# Swaps in an antibody Fv against a Yersinia tail fiber assembly protein

The target is the tail fiber assembly protein of Yersinia entomophaga.

Target sequence: GKFVKDPQYKIIKANAKKDDLISYALKKMKPLEFAEDLNISLGAVGPTLNDWKSYVIKLYETDTSADEIEWPLKPE

Starting Fv, numbered sequentially along each chain: VH: EVQLVESGGGLVQPGGSLRLSCAASGFSISSRRIHWVRQAPGKGLEWVASIRPKSGTTSYADSVKGRFTISADTSKNTAYLQMNSLRAEDTAVYYCARYGIYDSDGGSYYYLDYWGQGTLVTVSS VL: DIQMTQSPSSLSASVGDRVTITCRASQSIYNALAWYQQKPGSAPSLLIYSASTLQSGVPSRFSGSRSGTDFTLTISSLQPEDFATYYCQQGKDPPRATFGQGTKVEIK

A model of the two together, with the target as the first chain:
């Protein structure tokens, strides 16, 4: 039917986005973690492991129930 | 209609204090960050402080840390800037502005979508 | 901290001219750039956000573009009401709102 954005539906979508972004970040971190564990240099291109860790923490702290959600920026 | 109205400016001597008010209408300040931006005569825009009224989280420019305090009273839909230990270089028009968010694939971008008309603070011996 | 370098600091142009203003960020800010217009005696007003998206009510002669860390505001055909000072602002690093130093556009 006719539907003004349901607050519950907005929160569900925001939590799904948060989970997807955390998963994305963890995938980006994995090669960096392996390189660190094996003492292998991957070069200086792209975000560091600490950049990704900081991003994940910011995502965890993101209030997805807020009227205006402030998404942290992905590292580049 | 979104409006922001500043008040409380005036003439003050160095070392003095003033409290500025930013009365909001047309939206709840609990839903947005509120910023103070100042402009010295003939100069550019300088960000001063921000508050997220819902959480009470505040941030300040280095030039005002320890001297200025931003606060909000959501029941009055008003933000405040308490300015202590004022200096000549604090002379400026003080604007309050509302935070807008653009939600990109890479995260949120921020801009100031509505501004008040400003209130003049003059710090002079 | 992100620094915004705006050029030129001032310019003079005639009605009908194409005017270009540049803002350079000290690091990548993606498309997190806004442009503001400030007419004499008035508060700034938002022209463009997200580098290239016009705010509602802004004439189509205004446009914004990005090349890496270089951002450009263009006025395709300068009008008398465009006499103003223009500021860029990075919107990547909340809560900070770092501004360029401004460009004063004077009409000959």
């Amino acid at each position: 039917g006719k539907f003004v954005k349901d607050p519950q539906y907005k929160i569900i979508k925001a939590n799904a986005k948060k989970d997807d972004l955390i998963s994305y970040a963890l995938k980006k971190m994995k090669p960096l973690e392996f390189a660190e564990d094996l003492n292998i240099s991957l070069g200086a291109v792209g975000p560091t492991l600490n950049d990704w860790k900081s991003y994940v923490i910011k995502l965890y702290e993101t209030d997805t129930s807020a009227d205006e959600i402030e998404w942290p920026l992905k590292p580049e | 209609e979104v409006q922001l109205v500043e008040s409380g400016g005036g003439l003050v001597q160095p070392g003095g204090s003033l409290r500025l008010s930013c009365a909001a209408s047309g939206f709840s300040i609990s839903s947005r960050r509120i910023h103070w931006v100042r402009q010295a005569p003939g100069k550019g825009l300088e960000w001063v402080a921000s508050i997220r009224p819902k959480s009470g989280t505040t941030s300040y420019a280095d030039s005002v840390k320890g001297r200025f305090t931003i606060s909000a009273d959501t029941s009055k839909n008003t933000a405040y800037l308490q300015m202590n230990s004022l200096r000549a270089e604090d002379t400026a028009v003080y604007y309050c502005a509302r935070y807008g968010i653009y939600d990109s694939d890479g995260g949120s971008y921020y801009y100031l979508d509505y501004w008040g008309q400003g209130t003049l603070v003059t710090v002079s011996s | 901290d992100i620094q915004m370098t705006q050029s030129p600091s001032s310019l003079s142009a005639s009605v009908g001219d194409r005017v270009t203003i540049t803002c350079r960020a000290s690091q990548s800010i993606y498309n997190a750039l806004a442009w503001y217009q400030q007419k004499p005696g008035s508060a700034p007003s938002l022209l463009i956000y997200s580098a290239s998206t016009l705010q509602s009510g802004v004439p189509s002669r205004f446009s914004g573009s990005r090349s890496g860390t270089d951002f450009t505001l263009t006025i395709s055909s300068l009008q008398p009401e465009d006499f103003a000072t223009y500021y860029c602002q990075q919107g990547k690093d909340p809560p900070r709102a770092t501004f360029g130093q401004g460009t004063k556009v004077e009409i000959k």

All structures and effects here come from comparing computed models, not from measurements.

## Light K92→D

What does reversing this charge do?

Prediction: Light K92→D destabilizes the complex. K92 rests against target L73, and with aspartate the model finds no reliable pose. The shorter side chain may cover the leucine poorly, or its charge may suit this acidic region badly.

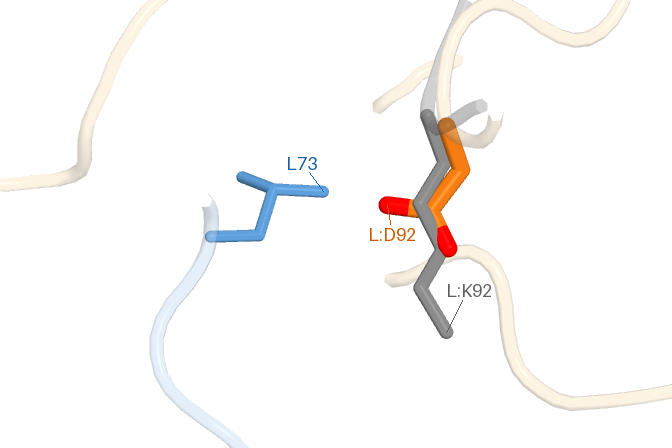
Light K92→D laid onto the earlier pose, with the old side chain gray, the new one orange and target L73 blue. Dashes in these pictures mark polar contacts in a single prediction; only those that persist from model to model count as bonds in the text.

## Heavy Y99→G and Y110→S

Can small residues replace two CDR-H3 tyrosines?

Prediction: With heavy Y99→G and Y110→S, binding is less likely. Both rings lie against target E70, and the mutant has no dependable placement. Lost packing around that glutamate is a plausible cause, though the swaps cannot be separated.

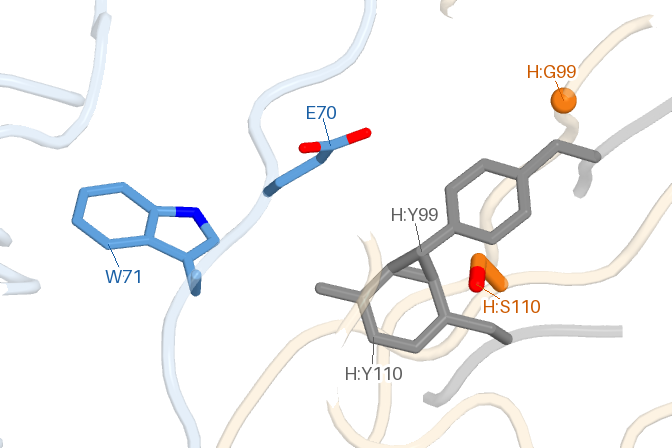
Heavy Y99→G and Y110→S with target E70 and W71.

## Heavy R33→E and G107→Y

How does a charge reversal fare alongside a new ring?

Prediction: Heavy R33→E and G107→Y together destabilize the complex. R33 forms a salt bridge with target E70, while G107 grazes target W71, P72 and L73. The mutant's pose is uncertain: glutamate could repel E70, and tyrosine could crowd the loop.

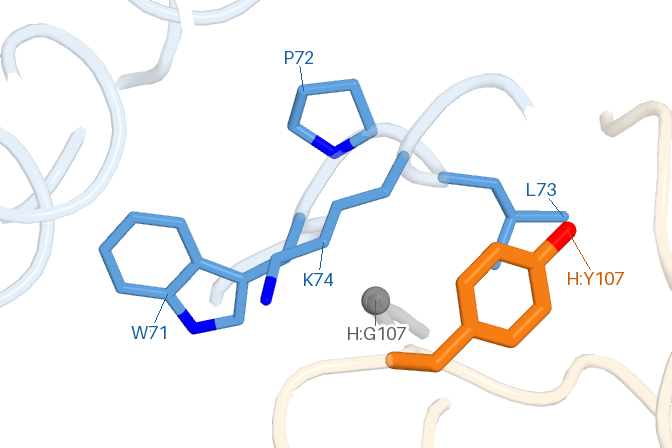
Heavy G107→Y laid onto the earlier pose, with target W71, P72, L73 and K74.

## Heavy S55→K and D105→E

What follows from lengthening these two side chains?

Prediction: Heavy S55→K with D105→E is far more likely to bind, and becomes the best design so far. S55 has no lasting contact, whereas K55 brushes target E61. Either acid at heavy 105 only skims target K74. Added positive charge may suit the acidic surface, but these faint contacts do not explain so large a gain.

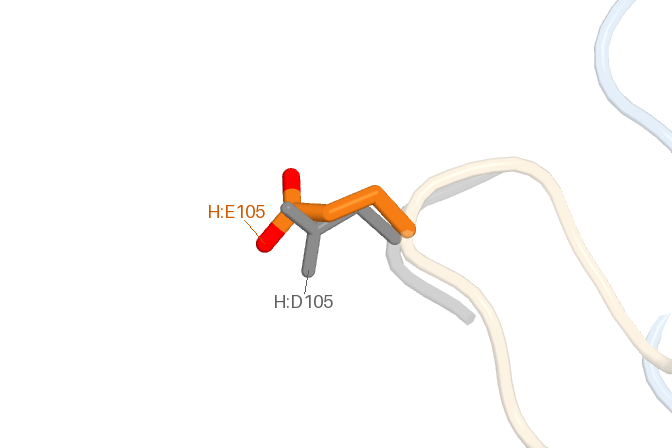
Heavy D105→E, with no target residue near enough to draw.

## Heavy D103→K

Does the sign of this CDR-H3 charge matter?

Prediction: Heavy D103→K strongly destabilizes the complex. D103 makes a salt bridge with target K17, and the model cannot place the mutant with confidence. Lysine probably turns an attraction into a repulsion.

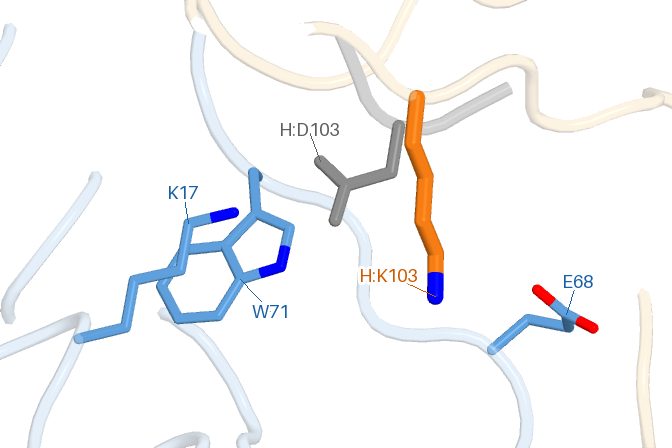
Heavy D103→K with target K17, E68 and W71.

## Heavy I101→Y and Y110→S

What if CDR-H3 gains one tyrosine and gives up another?

Prediction: The mutant with heavy I101→Y and Y110→S is less likely to bind. Y101 keeps the isoleucine's contact with target E68 and adds packing and a hydrogen bond to target E70. S110, however, loses its hold on E70. That loss may outweigh the additions, though neither swap is tested alone.

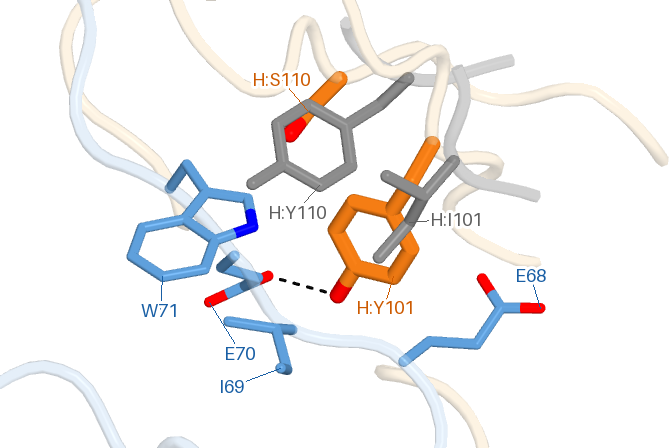
Heavy I101→Y and Y110→S with target E68, I69, E70 and W71.

## Light S28→L and Y30→E

How does CDR-L1 respond to a leucine and an acid?

Prediction: Binding becomes far less likely with light S28→L and Y30→E. S28 only grazes target E76 at this stage, but Y30 lies against target L73 and E76 and hydrogen-bonds to the target K74 backbone. No trustworthy pose emerges. Glutamate would remove the ring and put like charge beside E76.

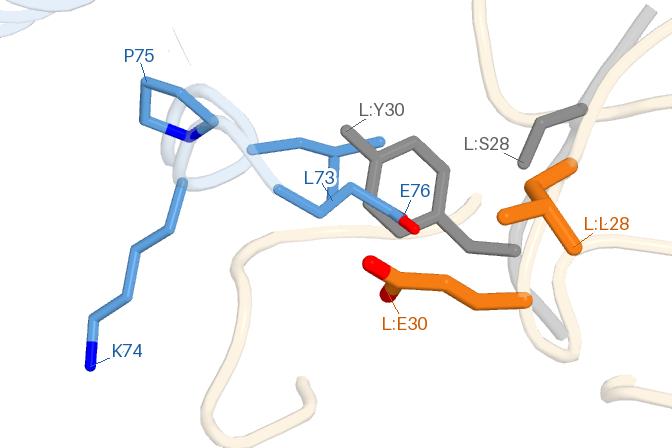
Light S28→L and Y30→E with target L73, K74, P75 and E76.

## Light Y30→K

What does a positive charge do here?

Prediction: Light Y30→K destabilizes the complex. Lysine still touches target E76, but loses the tyrosine's packing on target L73 and its bond to the target K74 backbone. A complementary charge apparently cannot replace the ring and hydroxyl.

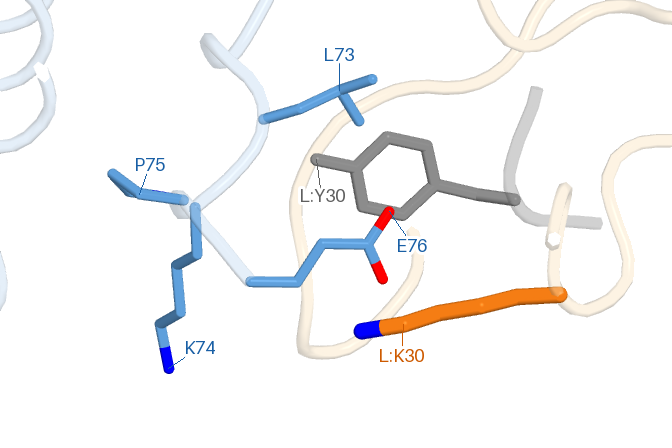
Light Y30→K with target L73, K74, P75 and E76.

## Heavy R32→K

Are these two basic residues interchangeable?

Prediction: Heavy R32→K stabilizes the complex and is carried forward. Both residues lean on target E68 and form a salt bridge with it. Lysine's smaller charged tip may fit more easily, but the contacts show no difference.

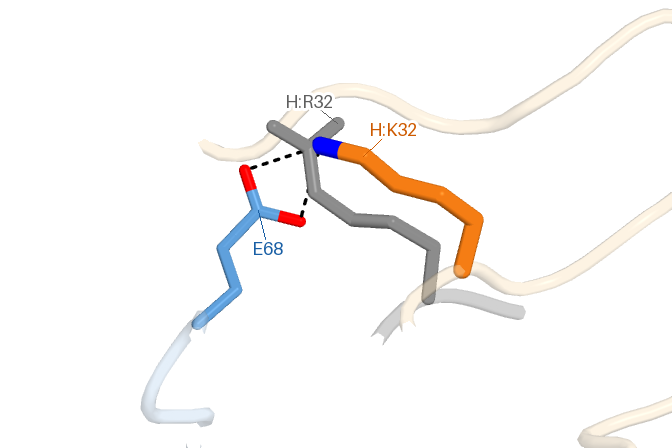
Heavy R32→K with target E68.

## Heavy Y99→F

What does this hydroxyl contribute?

Prediction: Heavy Y99→F leaves stability about the same and is not kept. In the best design so far, Y99 no longer has a steady target contact, and F99 makes none either. The hydroxyl seems dispensable.

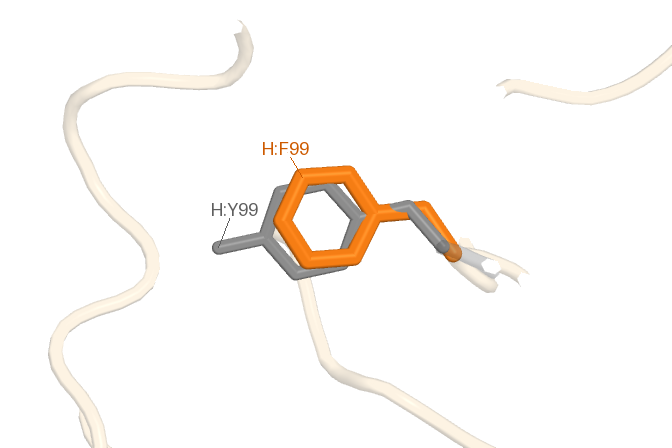
Heavy Y99→F, with no target residue near enough to draw.

## Heavy G107→Y and light Y30→D

What happens when one chain gains a ring and the other trades one for an acid?

Prediction: Heavy G107→Y with light Y30→D greatly destabilizes the complex. G107 skims target W71 to L73, and Y30 engages target L73, K74 and E76. The mutant's placement is unresolved. Crowding at heavy 107, a missing ring at light 30 and repulsion from E76 could all contribute.

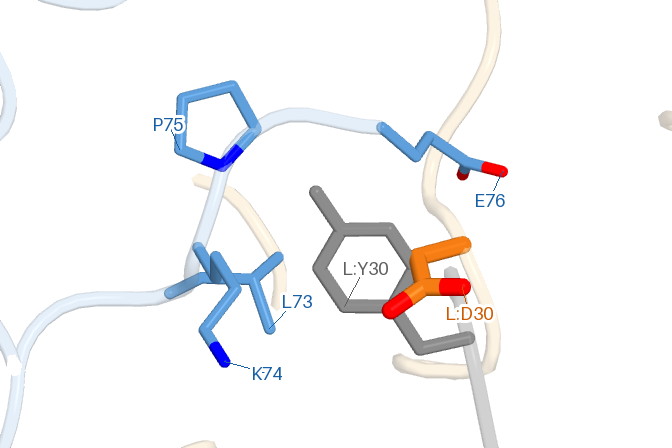
Light Y30→D with target L73, K74, P75 and E76.

## Heavy K54→E and G106→E

How do two more glutamates fare?

Prediction: Heavy K54→E and G106→E make binding more likely, and both join the best design so far. K54 has no regular partner, but E54 sits against target A66 and D67 and hydrogen-bonds to the D67 backbone, despite the like charge. E106 keeps glycine's backbone bond to target K74.

Hydrogen bonds also appear from heavy S31 to target D67, heavy R52 to the target E68 backbone, and the heavy E105 backbone to target K74. Together these may outweigh the repulsion.

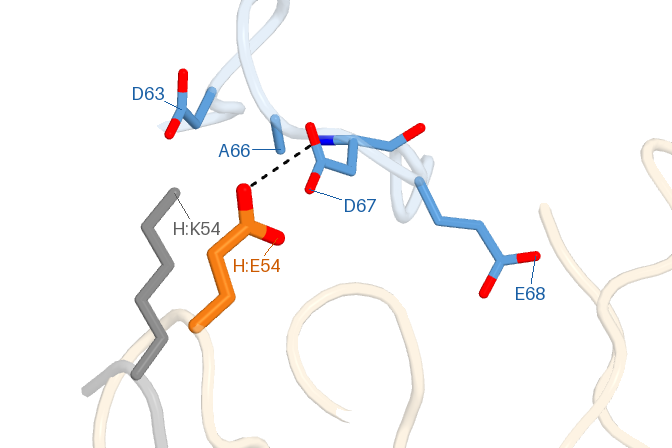
Heavy K54→E with target D63, A66, D67 and E68.

## Heavy E106→S and D113→A

What comes of removing two acids?

Prediction: Heavy E106→S with D113→A is much less likely to bind. The backbone bond from heavy 106 to target K74 disappears, while heavy 113 has no steady target contact in either form.

The pose shifts. Heavy Y102 and Y110 reach target W71 and light Y30 reaches target P75, but heavy S31, I101 and E105 lose interactions with target D67, E68 and K74, respectively. Since glycine also makes the bond at 106, an indirect effect of D113→A on loop shape is possible.

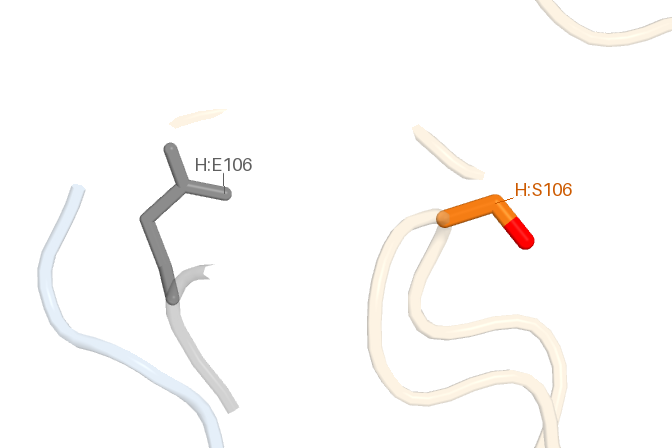
Heavy E106→S, with the old binder laid onto the new pose and no target residue near enough to draw.

## Heavy K32→I and light Y30→H

What do a nonpolar side chain and a different ring bring?

Prediction: The complex is destabilized by heavy K32→I and light Y30→H. I32 gives up the salt bridge to target E68, and heavy I101 loses its packing there too. H30 preserves the tyrosine's contacts and adds a hydrogen bond to target E76, so suspicion falls on the heavy swap, without proof.

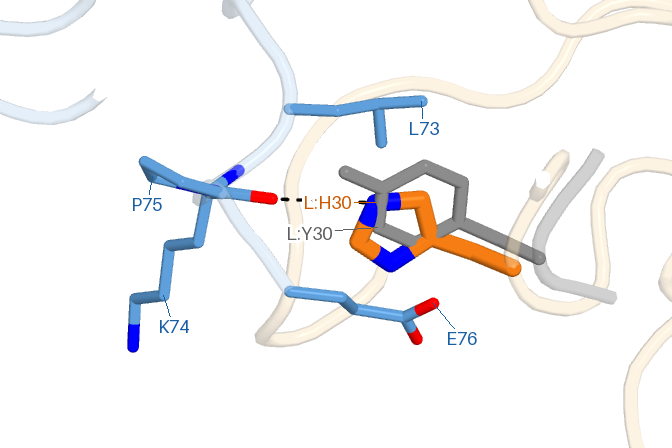
Light Y30→H with target L73, K74, P75 and E76.

## Heavy R52→H and light K92→L

How does the Fv manage without these two positive charges?

Prediction: Heavy R52→H and light K92→L lower the likelihood of binding. R52 pairs with target E70 and bonds to the target E68 backbone, whereas H52 scarcely reaches E70. Heavy K55 and S108 pick up E70 contacts, but heavy S31 and E54 lose their bonds to target D67. Light L92 still covers target L73, making the arginine the likelier loss.

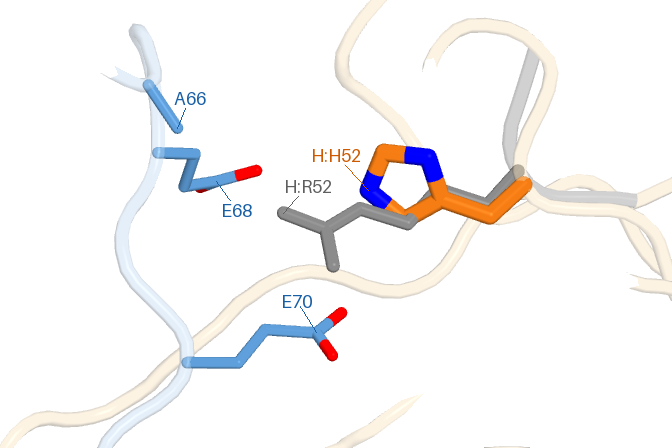
Heavy R52→H with target A66, E68 and E70.

## Heavy S31→G

Does this small side chain count?

Prediction: Heavy S31→G is about as likely to bind, and serine stays. S31 touches and hydrogen-bonds to target D67, while glycine only brushes D67 and E68. The bond seems to add little, perhaps because water can replace it.

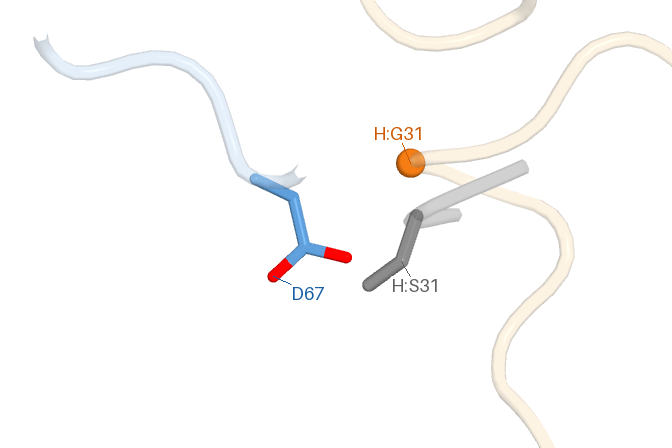
Heavy S31→G with target D67.

## Heavy G107→S and S108→E

What if these neighbors both grow?

Prediction: Heavy G107→S and S108→E sharply destabilize the complex. G107 passes close to target W71 to L73, and S108 nestles against W71, bonding to its backbone through both main chain and side chain. The model settles on no convincing pose, perhaps because larger residues disrupt this close pairing.

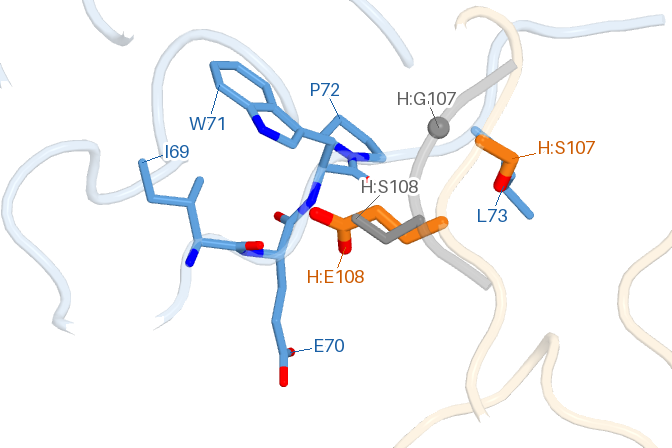
Heavy G107→S and S108→E laid onto the earlier pose, with target I69 through L73.

## Heavy R52→V and Y110→K

Can a positive charge move from CDR-H2 to CDR-H3?

Prediction: With heavy R52→V and Y110→K, the Fv is far less likely to bind. Both original residues press on target E70, and neither replacement keeps a steady contact. Heavy R33 also loses its E70 salt bridge, and heavy S31 and E54 lose interactions with target D67 and A66. The residues around E70 appear to support one another.

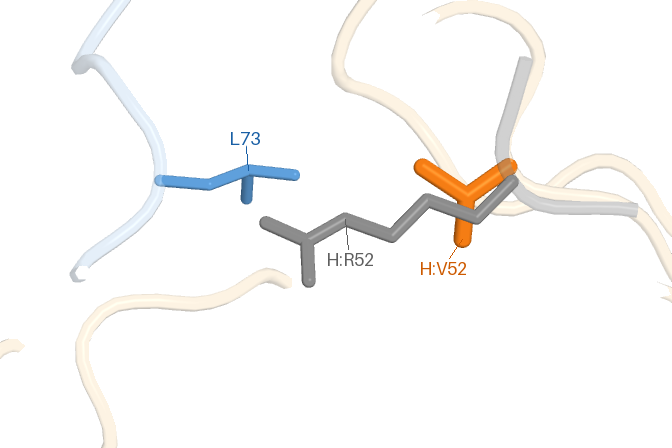
Heavy R52→V with target L73, the old binder laid onto the new pose.

## The resulting design

The overall best carries heavy R32→K, K54→E, S55→K, D105→E and G106→E. By the model, it is far more likely to bind than the starting Fv. Its interface is confidently predicted and includes a salt bridge from heavy K55 to target D63.

Final sequence: VH: EVQLVESGGGLVQPGGSLRLSCAASGFSISSKRIHWVRQAPGKGLEWVASIRPEKGTTSYADSVKGRFTISADTSKNTAYLQMNSLRAEDTAVYYCARYGIYDSEEGSYYYLDYWGQGTLVTVSS VL: DIQMTQSPSSLSASVGDRVTITCRASQSIYNALAWYQQKPGSAPSLLIYSASTLQSGVPSRFSGSRSGTDFTLTISSLQPEDFATYYCQQGKDPPRATFGQGTKVEIK

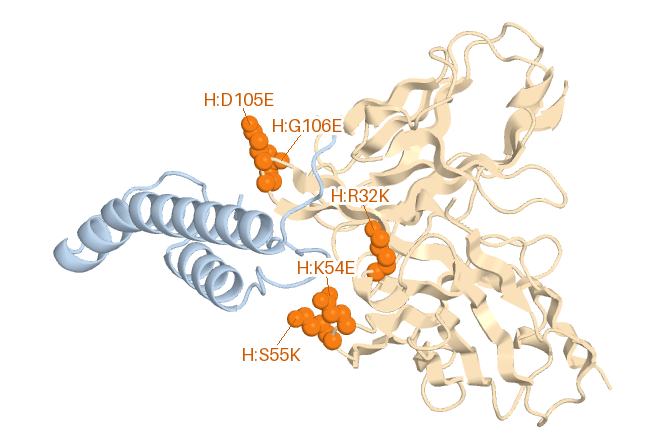
The whole final complex, with the target pale blue, the binder pale orange and the changed side chains as orange spheres.

## What this target wants

The predictions favor a binder that follows the target's loop residues from D63 to E76 and meets their acids with well-placed bases: heavy K55 at D63, heavy K32 at E68, and heavy R33 and R52 at E70. Heavy I101 and Y110 add bulky packing at E68 and E70.

Farther along, they favor small heavy G107 and S108 beside target W71, and backbone bonds from heavy E105 and E106 to target K74. Target L73 is covered by heavy Y109, the long side chain of light K92, and a hydrogen-bonding ring at light 30.

Charge preferences are local. The model favors aspartate over lysine at heavy 103, near target K17, and accepts glutamate at heavy 54, beside target D67. The heavy S31 side chain and Y99 hydroxyl look optional.

The clearest things to avoid are aspartate at light 92 and lysine at light 30 or heavy 103. Paired swaps also argue, less directly, against acids at light 30, larger residues at heavy 107 and 108, and giving up heavy K32, R33, R52, Y110 or the E106 and D113 pair.